The target, a DUF4365 domain-containing protein from bacteria: MRHQYSVTQTFQVAHHATRELCAWLWTRPETIDVHSVEDDPAYQKLDVDLLWSTEKASYQVEIKADRLGHRTGNLFFETISNKEKQTPGCFLYTSAHLFFYYFTESRKLYILPMPATRTWFLSRLDQFPERETTTPIPGGYYTTVGRLVSLALLCQEVKGLHIVTIPKGLVF

The starting binder, a nanobody: QVQLVESGGGLVQAGGSLRLSCAASGFTSPPKAIAWYRQAPGKEREWVAAIILPRDEIKYADSVKGRFTISRDNAKNTVYLQMNSLKPEDTAVYYCYVNADSRYWGQGTQVTVSA

Computed backbone of the complex, before any changes:
């Protein structure tokens, strides 16, 4: 069973992850600009957390931070972000060109090309076990529904992904 | 209060030169990037040239390499774009951009290159 976090802890983990990944992107030799848009309503509608501009292209990037999943060998791709309100999962609906799946304890970043990764996921959907998680909020909780996806299978079958270890000490 | 003020735009014949300036004031955080962007009528704003800090790494869009030079004068808090061998397709509003504690844009200066 997945470890349960408060909504405050979840936001703090996601915000710290975004700061680390922005700092890492600024170290890339191809980078000309990096900008967090996680608080911008226009980009929230697109499920985009940051903008990464390089000499050759500009990328919209969605970030998923996952504290414990690397230990299990699985990613968790959300299909329903809030079951009680029927809010669609960010992985299914993001407009992002790149999906950054970041395992914060191991510091392993999986850079997933979109929509190719989504197309692959949907083509194999029946193979991925469905799971629910809950997040406490004031006065209740919300339920997230997703699929457990084997890291080994993803790496074997999704072309064009990249794996990077994020150095410690990029942010305070 | 942060301000970026561009100057140096105008009308020039193809093959000519212009030098744009961007006076910066009010910054309390060091910049991460300083850049020039441009926007032609009916087109999206596009990157032209950048200085990535603190290494002062200079980069150019392919369309301007060899013709444009970005530079800065830290004593004057001013960023320059020297534009040589101008073409009609360089016609645009040129914007100074700084990414520091936030993103800052100037008001823009018009560059018009006649055939």
């Amino acid at each position: 069973m997945r470890h349960q976090y408060s909504v405050t802890q979840t936001f703090q983990v996601a915000h710290h992850a975004t700061r680390e990944l922005c700092a890492w992107l600024w170290t890339r030799p191809e980078t000309i600009d990096v900008h967090s848009v996680e608080d911008d309503p226009a980009y929230q509608k697109l499920d985009v957390d940051l903008l990464w501009s390089t000499e050759k292209a500009s990328y919209q990037v969605e970030i998923k931070a996952d504290r414990l999943g690397h230990r299990t060998g699985n990613l968790f791709f959300e299909t329903i972000s809030n079951k009680e309100k029927q809010t669609p999962g960010c992985f299914l609906y993001t407009s992002a060109h790149l999906f950054f799946y970041y395992f914060t304890e191991s510091r392993k970043l999986y850079i997933l090309p979109m929509p190719a990764t989504r197309t692959w996921f949907l083509s194999r959907l029946d193979q991925f076990p469905e799971r629910e998680t809950t997040t406490p909020i004031p006065g209740g909780y919300y339920t997230t529904v997703g699929r457990l996806v084997s890291l080994a299978l993803l790496c074997q079958e999704v072309k064009g992904l990249h794996i990077v270890t994020i150095p410690k000490g990029l942010v305070f | 209060q942060v301000q970026l003020v561009e100057s140096g735009g105008g009308l020039v014949q193809a093959g000519g030169s212009l030098r744009l300036s961007c006076a910066a004031s009010g910054f309390t955080s060091p910049p991460k990037a300083i850049a020039w962007y441009r926007q032609a009528p009916g087109k999206e704003r596009e990157w032209v040239a950048a200085i990535i800090l603190p290494r002062d790494e200079i980069k150019y869009a392919d369309s301007v390499k060899g013709r444009f030079t970005i530079s800065r004068d830290n004593a004057k808090n001013t960023v320059y774009l020297q534009m040589n061998s101008l073409k009609p397709e360089d016609t645009a509003v040129y914007y100074c951009y700084v990414n520091a504690d936030s993103r800052y844009w100037g008001q823009g200066t018009q560059v018009t290159v006649s055939a």

The site joined a helix carrying target W26, a loop around P29, and strands carrying I32 through H35, with E55 alongside. Binder K32, A33, I52 and N99 gathered around target W26, while binder W47 and K59 met target E55. From CDR3, the binder's third variable loop, Y97, N99 and R103 hydrogen-bonded to the target's D33 to H35 stretch. Residues are numbered sequentially along each chain, not by an antibody scheme. All structures and outcomes here were computed, and none was measured in a lab.

The first variant made the change K32->R in CDR1, where the lysine rested against target W26. Predicted affinity was higher, and this became the current lead. The arginine lay against the same ring, while binder K59 lost its salt bridge to target E55, so the contacts did not explain the gain.

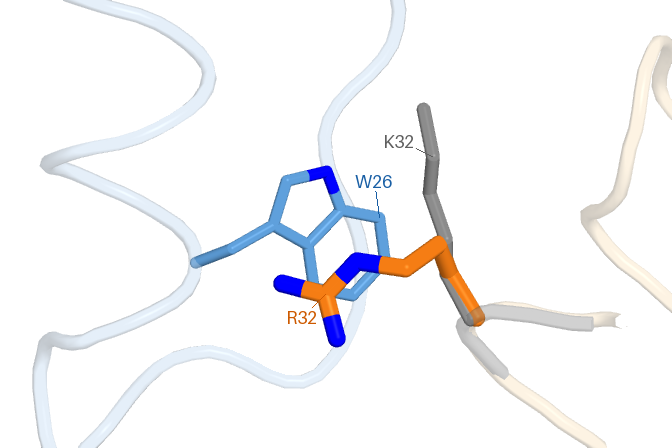
K32->R beside target W26, with the old side chain in gray, the new one in orange and the target residue in blue. In every panel, a dashed line is a polar contact in that particular model; the text goes by what most predictions agree on, which may be fewer bonds.

S102->A replaced a CDR3 serine that had no stable contact with the target. Predicted binding was essentially unchanged, and the change was set aside. The alanine found no partner either.

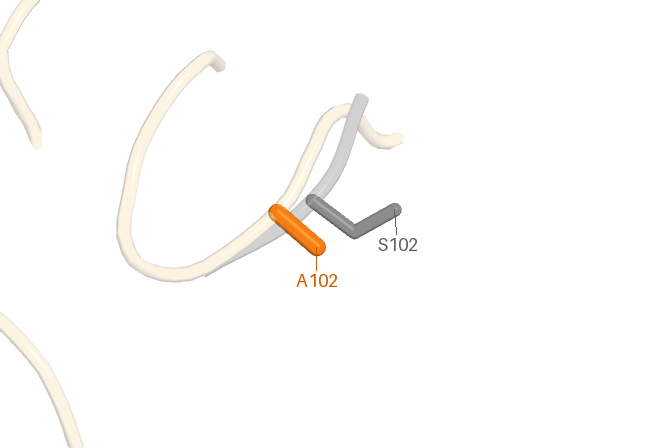
S102->A, with no target residue near enough to draw.

In CDR2, P54->I replaced a proline that made no lasting target contact. The change was predicted to improve binding and joined the current lead. The isoleucine settled against target W26, and neighboring binder R55 gained contact with target T27 and hydrogen bonds to the backbone of target W26 and R28. Added hydrophobic contact probably helped, and removing proline may also have let the loop adjust.

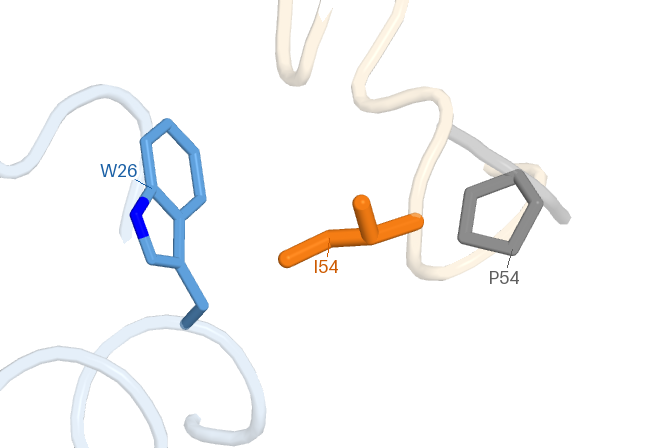
P54->I beside target W26.

A33->T put a larger, branched side chain where a CDR1 alanine touched target W26. Predicted affinity was far lower, so the current lead stayed as it was. The variant could not be placed reliably on the target, leaving no contacts to explain the loss.

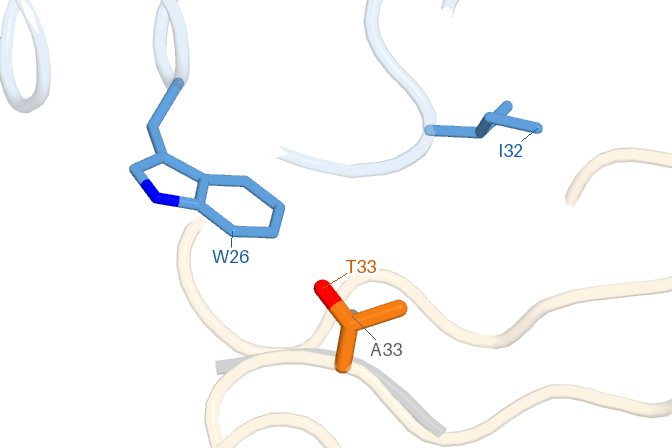
A33->T laid onto the earlier design's pose, with target W26 and I32.

The next variant combined A33->T with A50->V and E57->K in CDR2. Binder A33 touched target W26, A50 had no consistent partner, and E57 only grazed target P29. Together they were predicted to improve binding, and all three entered the current lead.

T33 now pressed against target D33 and hydrogen-bonded to it, V50 met target I32, and K57 made no stable contact. Binder N99 gained packing against target D33 and a hydrogen bond to target H35, and binder W47 bonded to the backbone of target E55. Binder R55 lost its contacts with target P29 and T31. Since threonine alone had fared badly, its effect seemed to depend on the accompanying changes. Valine may have seated the binder so that the threonine hydroxyl could reach the aspartate, but no single change could be credited.

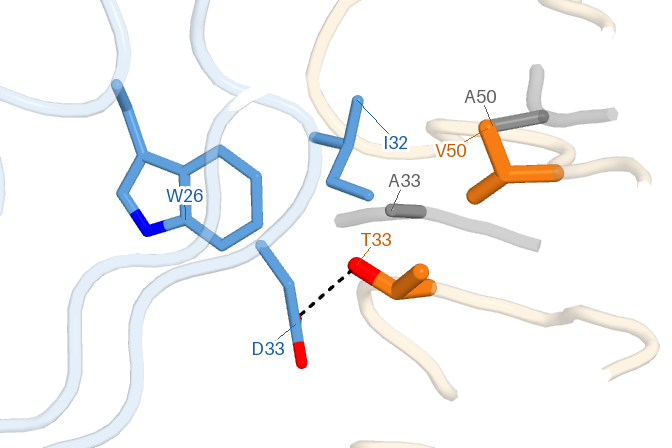
A33->T and A50->V with target W26, I32 and D33.

A100->S added a hydroxyl at a CDR3 position that did not engage the target. It made little difference to predicted affinity and was not kept. The serine likewise formed no lasting contact.

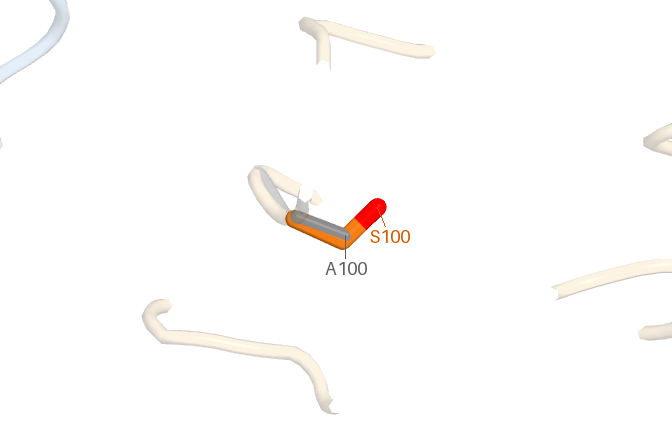
A100->S, with no target residue within drawing range.

R32->V shortened a binder side chain that by now lay against both target W26 and F172. Predicted binding held about level, and the current lead kept arginine. Valine only brushed W26, but binder R55 moved against that ring and binder K59 bonded to the backbone of target T31, perhaps compensating.

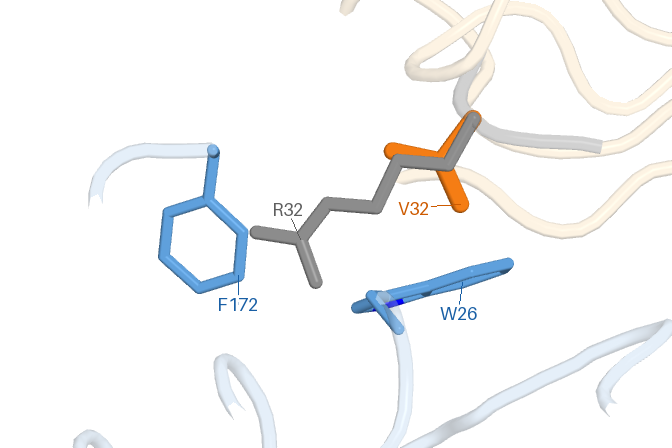
R32->V with target W26 and F172.

I54->R introduced a charge where the binder's isoleucine also contacted target W26 and F172. This was predicted to impair binding severely and was discarded. No dependable pose emerged. A long, charged side chain probably made a poor substitute for a compact hydrophobic one beside these rings.

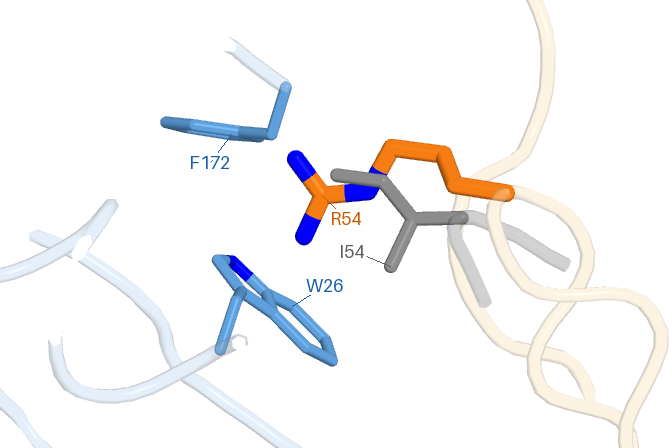
I54->R laid onto the earlier design's pose, with target W26 and F172.

I52->Q placed an amide where a CDR2 isoleucine spanned target W26 and I32. Predicted affinity scarcely moved, and isoleucine stayed. Glutamine preserved both contacts and hydrogen-bonded to the backbone of target T31 and I32, while binder R55 gained contact with target W26. The new bonds may only have repaid the cost of taking a polar group out of water.

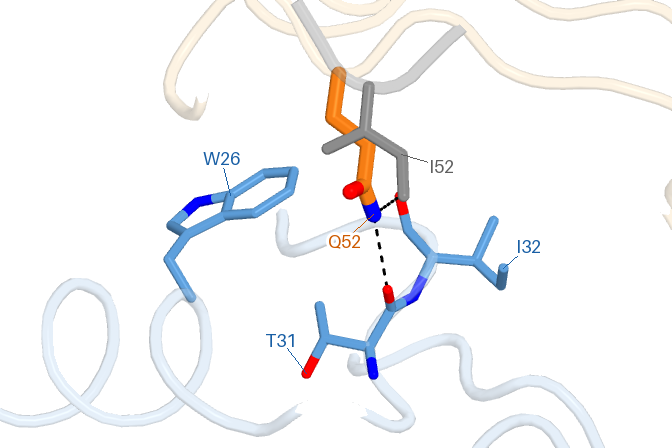
I52->Q with target W26, T31 and I32.

I54->W swapped the binder isoleucine beside target W26 and F172 for a large aromatic residue. Predicted affinity was lower, and the variant was dropped. Tryptophan kept the W26 contact but lost F172, suggesting that shape mattered here as well as hydrophobicity.

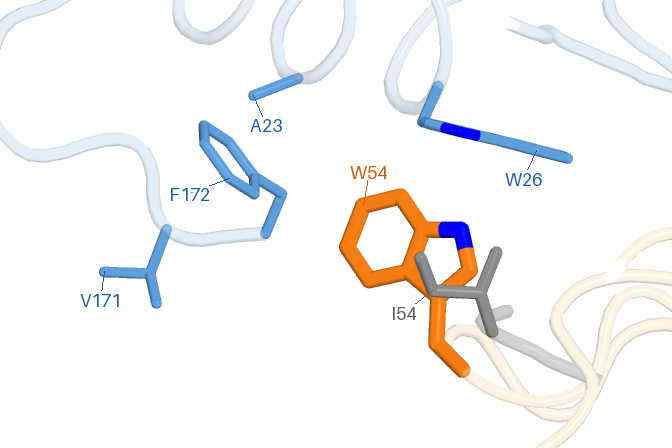
I54->W with target A23, W26, V171 and F172.

In CDR3, N99->L replaced an asparagine that hydrogen-bonded to target D33, H35 and the backbone of V34. Predicted affinity was much lower, so asparagine remained. The complex could not be modelled with confidence. Leucine is similar in size, but its side chain cannot form hydrogen bonds, making the loss of that network the likely cause.

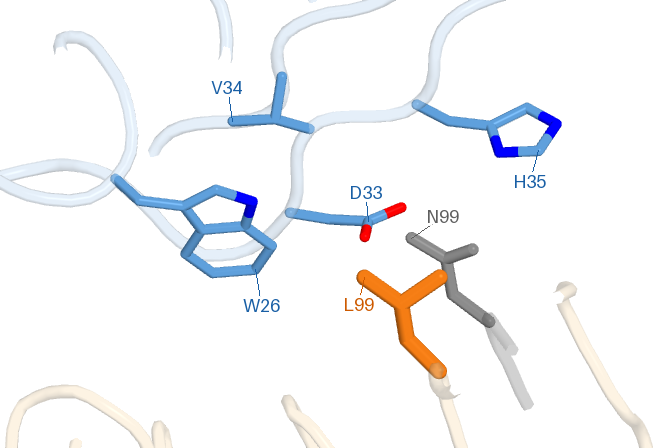
N99->L with target W26, D33, V34 and H35.

T33->H put a ring in place of the binder threonine bonded to target D33. The change was predicted to impair binding greatly and was rejected. With no reliable pose, the reason was uncertain, but histidine may have been too bulky to reproduce the hydroxyl's hydrogen bond.

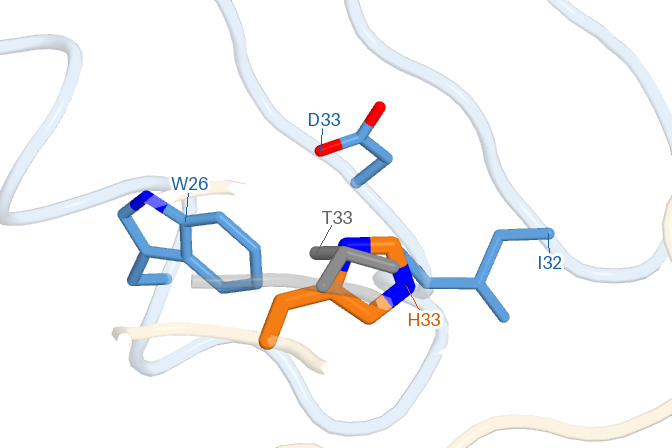
T33->H with target W26, I32 and D33.

Another variant combined T33->F, D101->F and R103->F. Binder T33 bonded to target D33, D101 skimmed target H35, and R103 lay against H35 while hydrogen-bonding to target Y43. Predicted affinity was far lower, and none of the changes was kept. No trustworthy pose was found. Trading polar partners for bulky rings plausibly hurt, though the three effects could not be separated.

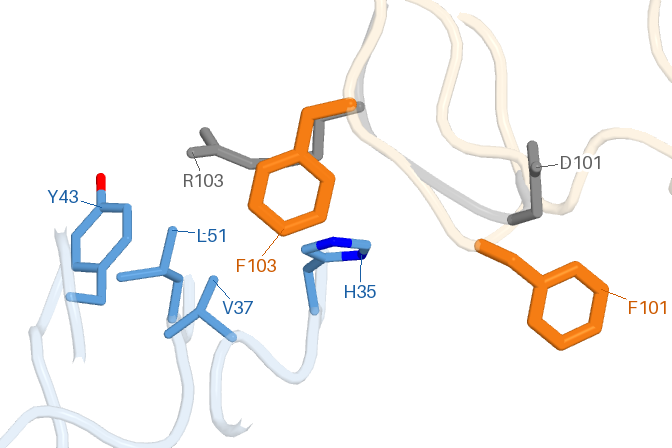
R103->F and D101->F laid onto the earlier design's pose, with target H35, V37, Y43 and L51.

I34->M altered a CDR1 residue with no regular target contact. The prediction was about the same, and the current lead stood. Methionine also stayed out of the interface, although binder K59 gained a hydrogen bond to the backbone of target T31.

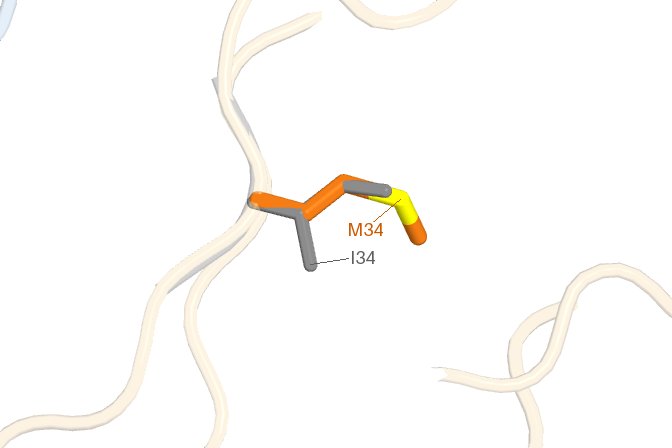
I34->M, with no target residue close enough to show.

R55->A trimmed the CDR2 arginine that bonded to the backbone of target R28. Predicted binding was little affected, and the change was not adopted. Alanine lightly touched target W26 and F172, and binder K59 again reached the backbone of target T31. The arginine's bond appeared dispensable, or at least replaceable.

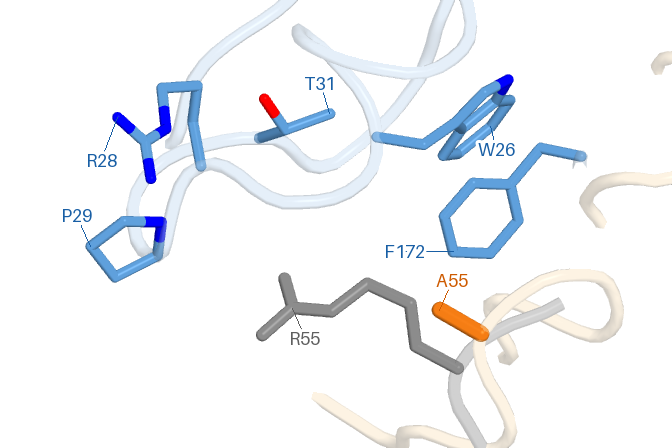
R55->A with target W26, R28, P29, T31 and F172.

I52->V removed one carbon from the binder side chain lying across target W26 and I32. Predicted affinity remained similar, so isoleucine was retained. Valine held both contacts, and binder T33 gained a hydrogen bond to the backbone of target I32. As with glutamine, preserving the packing seemed to be enough.

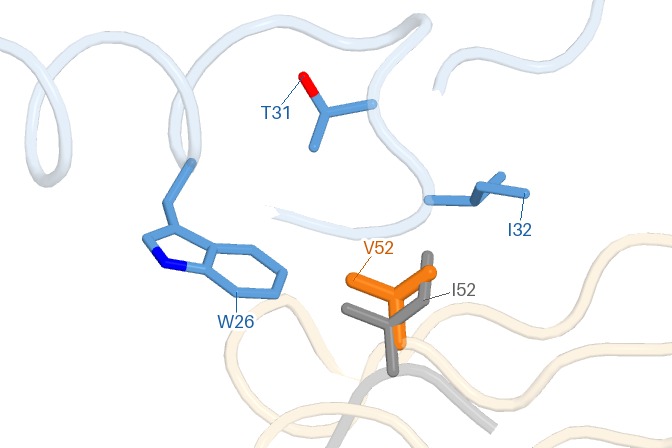
I52->V with target W26, T31 and I32.

R103->K kept the positive charge of the CDR3 arginine that touched target H35 and bonded to target Y43. It was predicted to impair binding sharply and was not carried forward. Lysine still met H35 but made no bond to Y43, and binder N99 lost its bond to H35. Arginine's reach and broad hydrogen-bonding tip probably mattered more than charge alone.

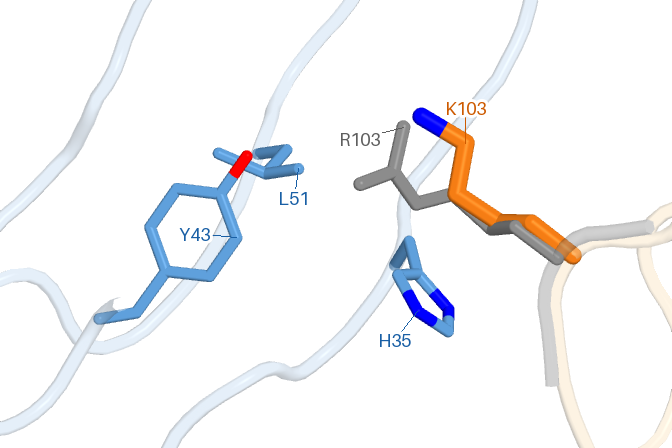
R103->K with target H35, Y43 and L51.

The best design overall carried K32->R, A33->T, A50->V, P54->I and E57->K. Its interface was modelled with confidence, and its predicted affinity was far higher than that of the starting nanobody.

Its sequence: QVQLVESGGGLVQAGGSLRLSCAASGFTSPPRTIAWYRQAPGKEREWVAVIILIRDKIKYADSVKGRFTISRDNAKNTVYLQMNSLKPEDTAVYYCYVNADSRYWGQGTQVTVSA

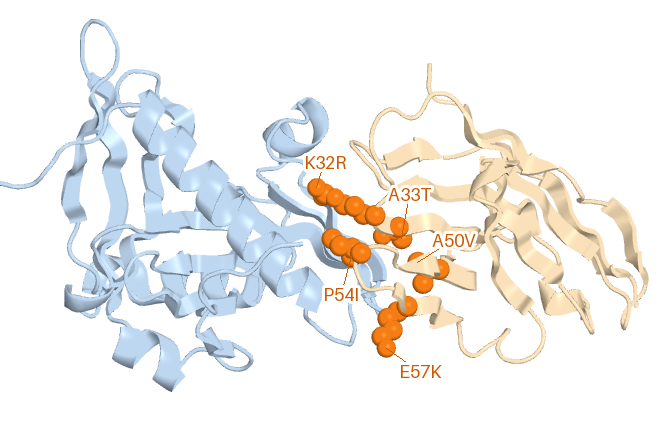
The whole final complex, with the target in pale blue, the binder in pale orange and side chains that differ from the start as orange spheres.

The predictions favored a binder that covered the target's hydrophobic patch and hydrogen-bonded to the adjoining strand. Against target W26 and F172, binder position 54 did best with a medium-sized hydrophobic residue, isoleucine, ahead of proline, tryptophan or arginine. Binder W47, V50 and I52 covered target I32, with valine or glutamine serving about equally at 52. At binder position 32, arginine was preferred to lysine and valine was comparable to arginine. Binder positions 34, 55, 100 and 102 tolerated the substitutions tried.

Around target D33, H35 and Y43, the predictions favored specific polar groups on the binder: the amide of N99, the guanidinium of R103 and the small hydroxyl side chain of T33, the last only when accompanied by V50 and K57. Binder Y97 and K59 also paired with target D33 and E55, respectively, but were never varied. The choices to avoid in the binder were bulky rings at 33, a charged or oversized residue at 54, a nonpolar replacement at 99, and lysine as a stand-in for arginine at 103.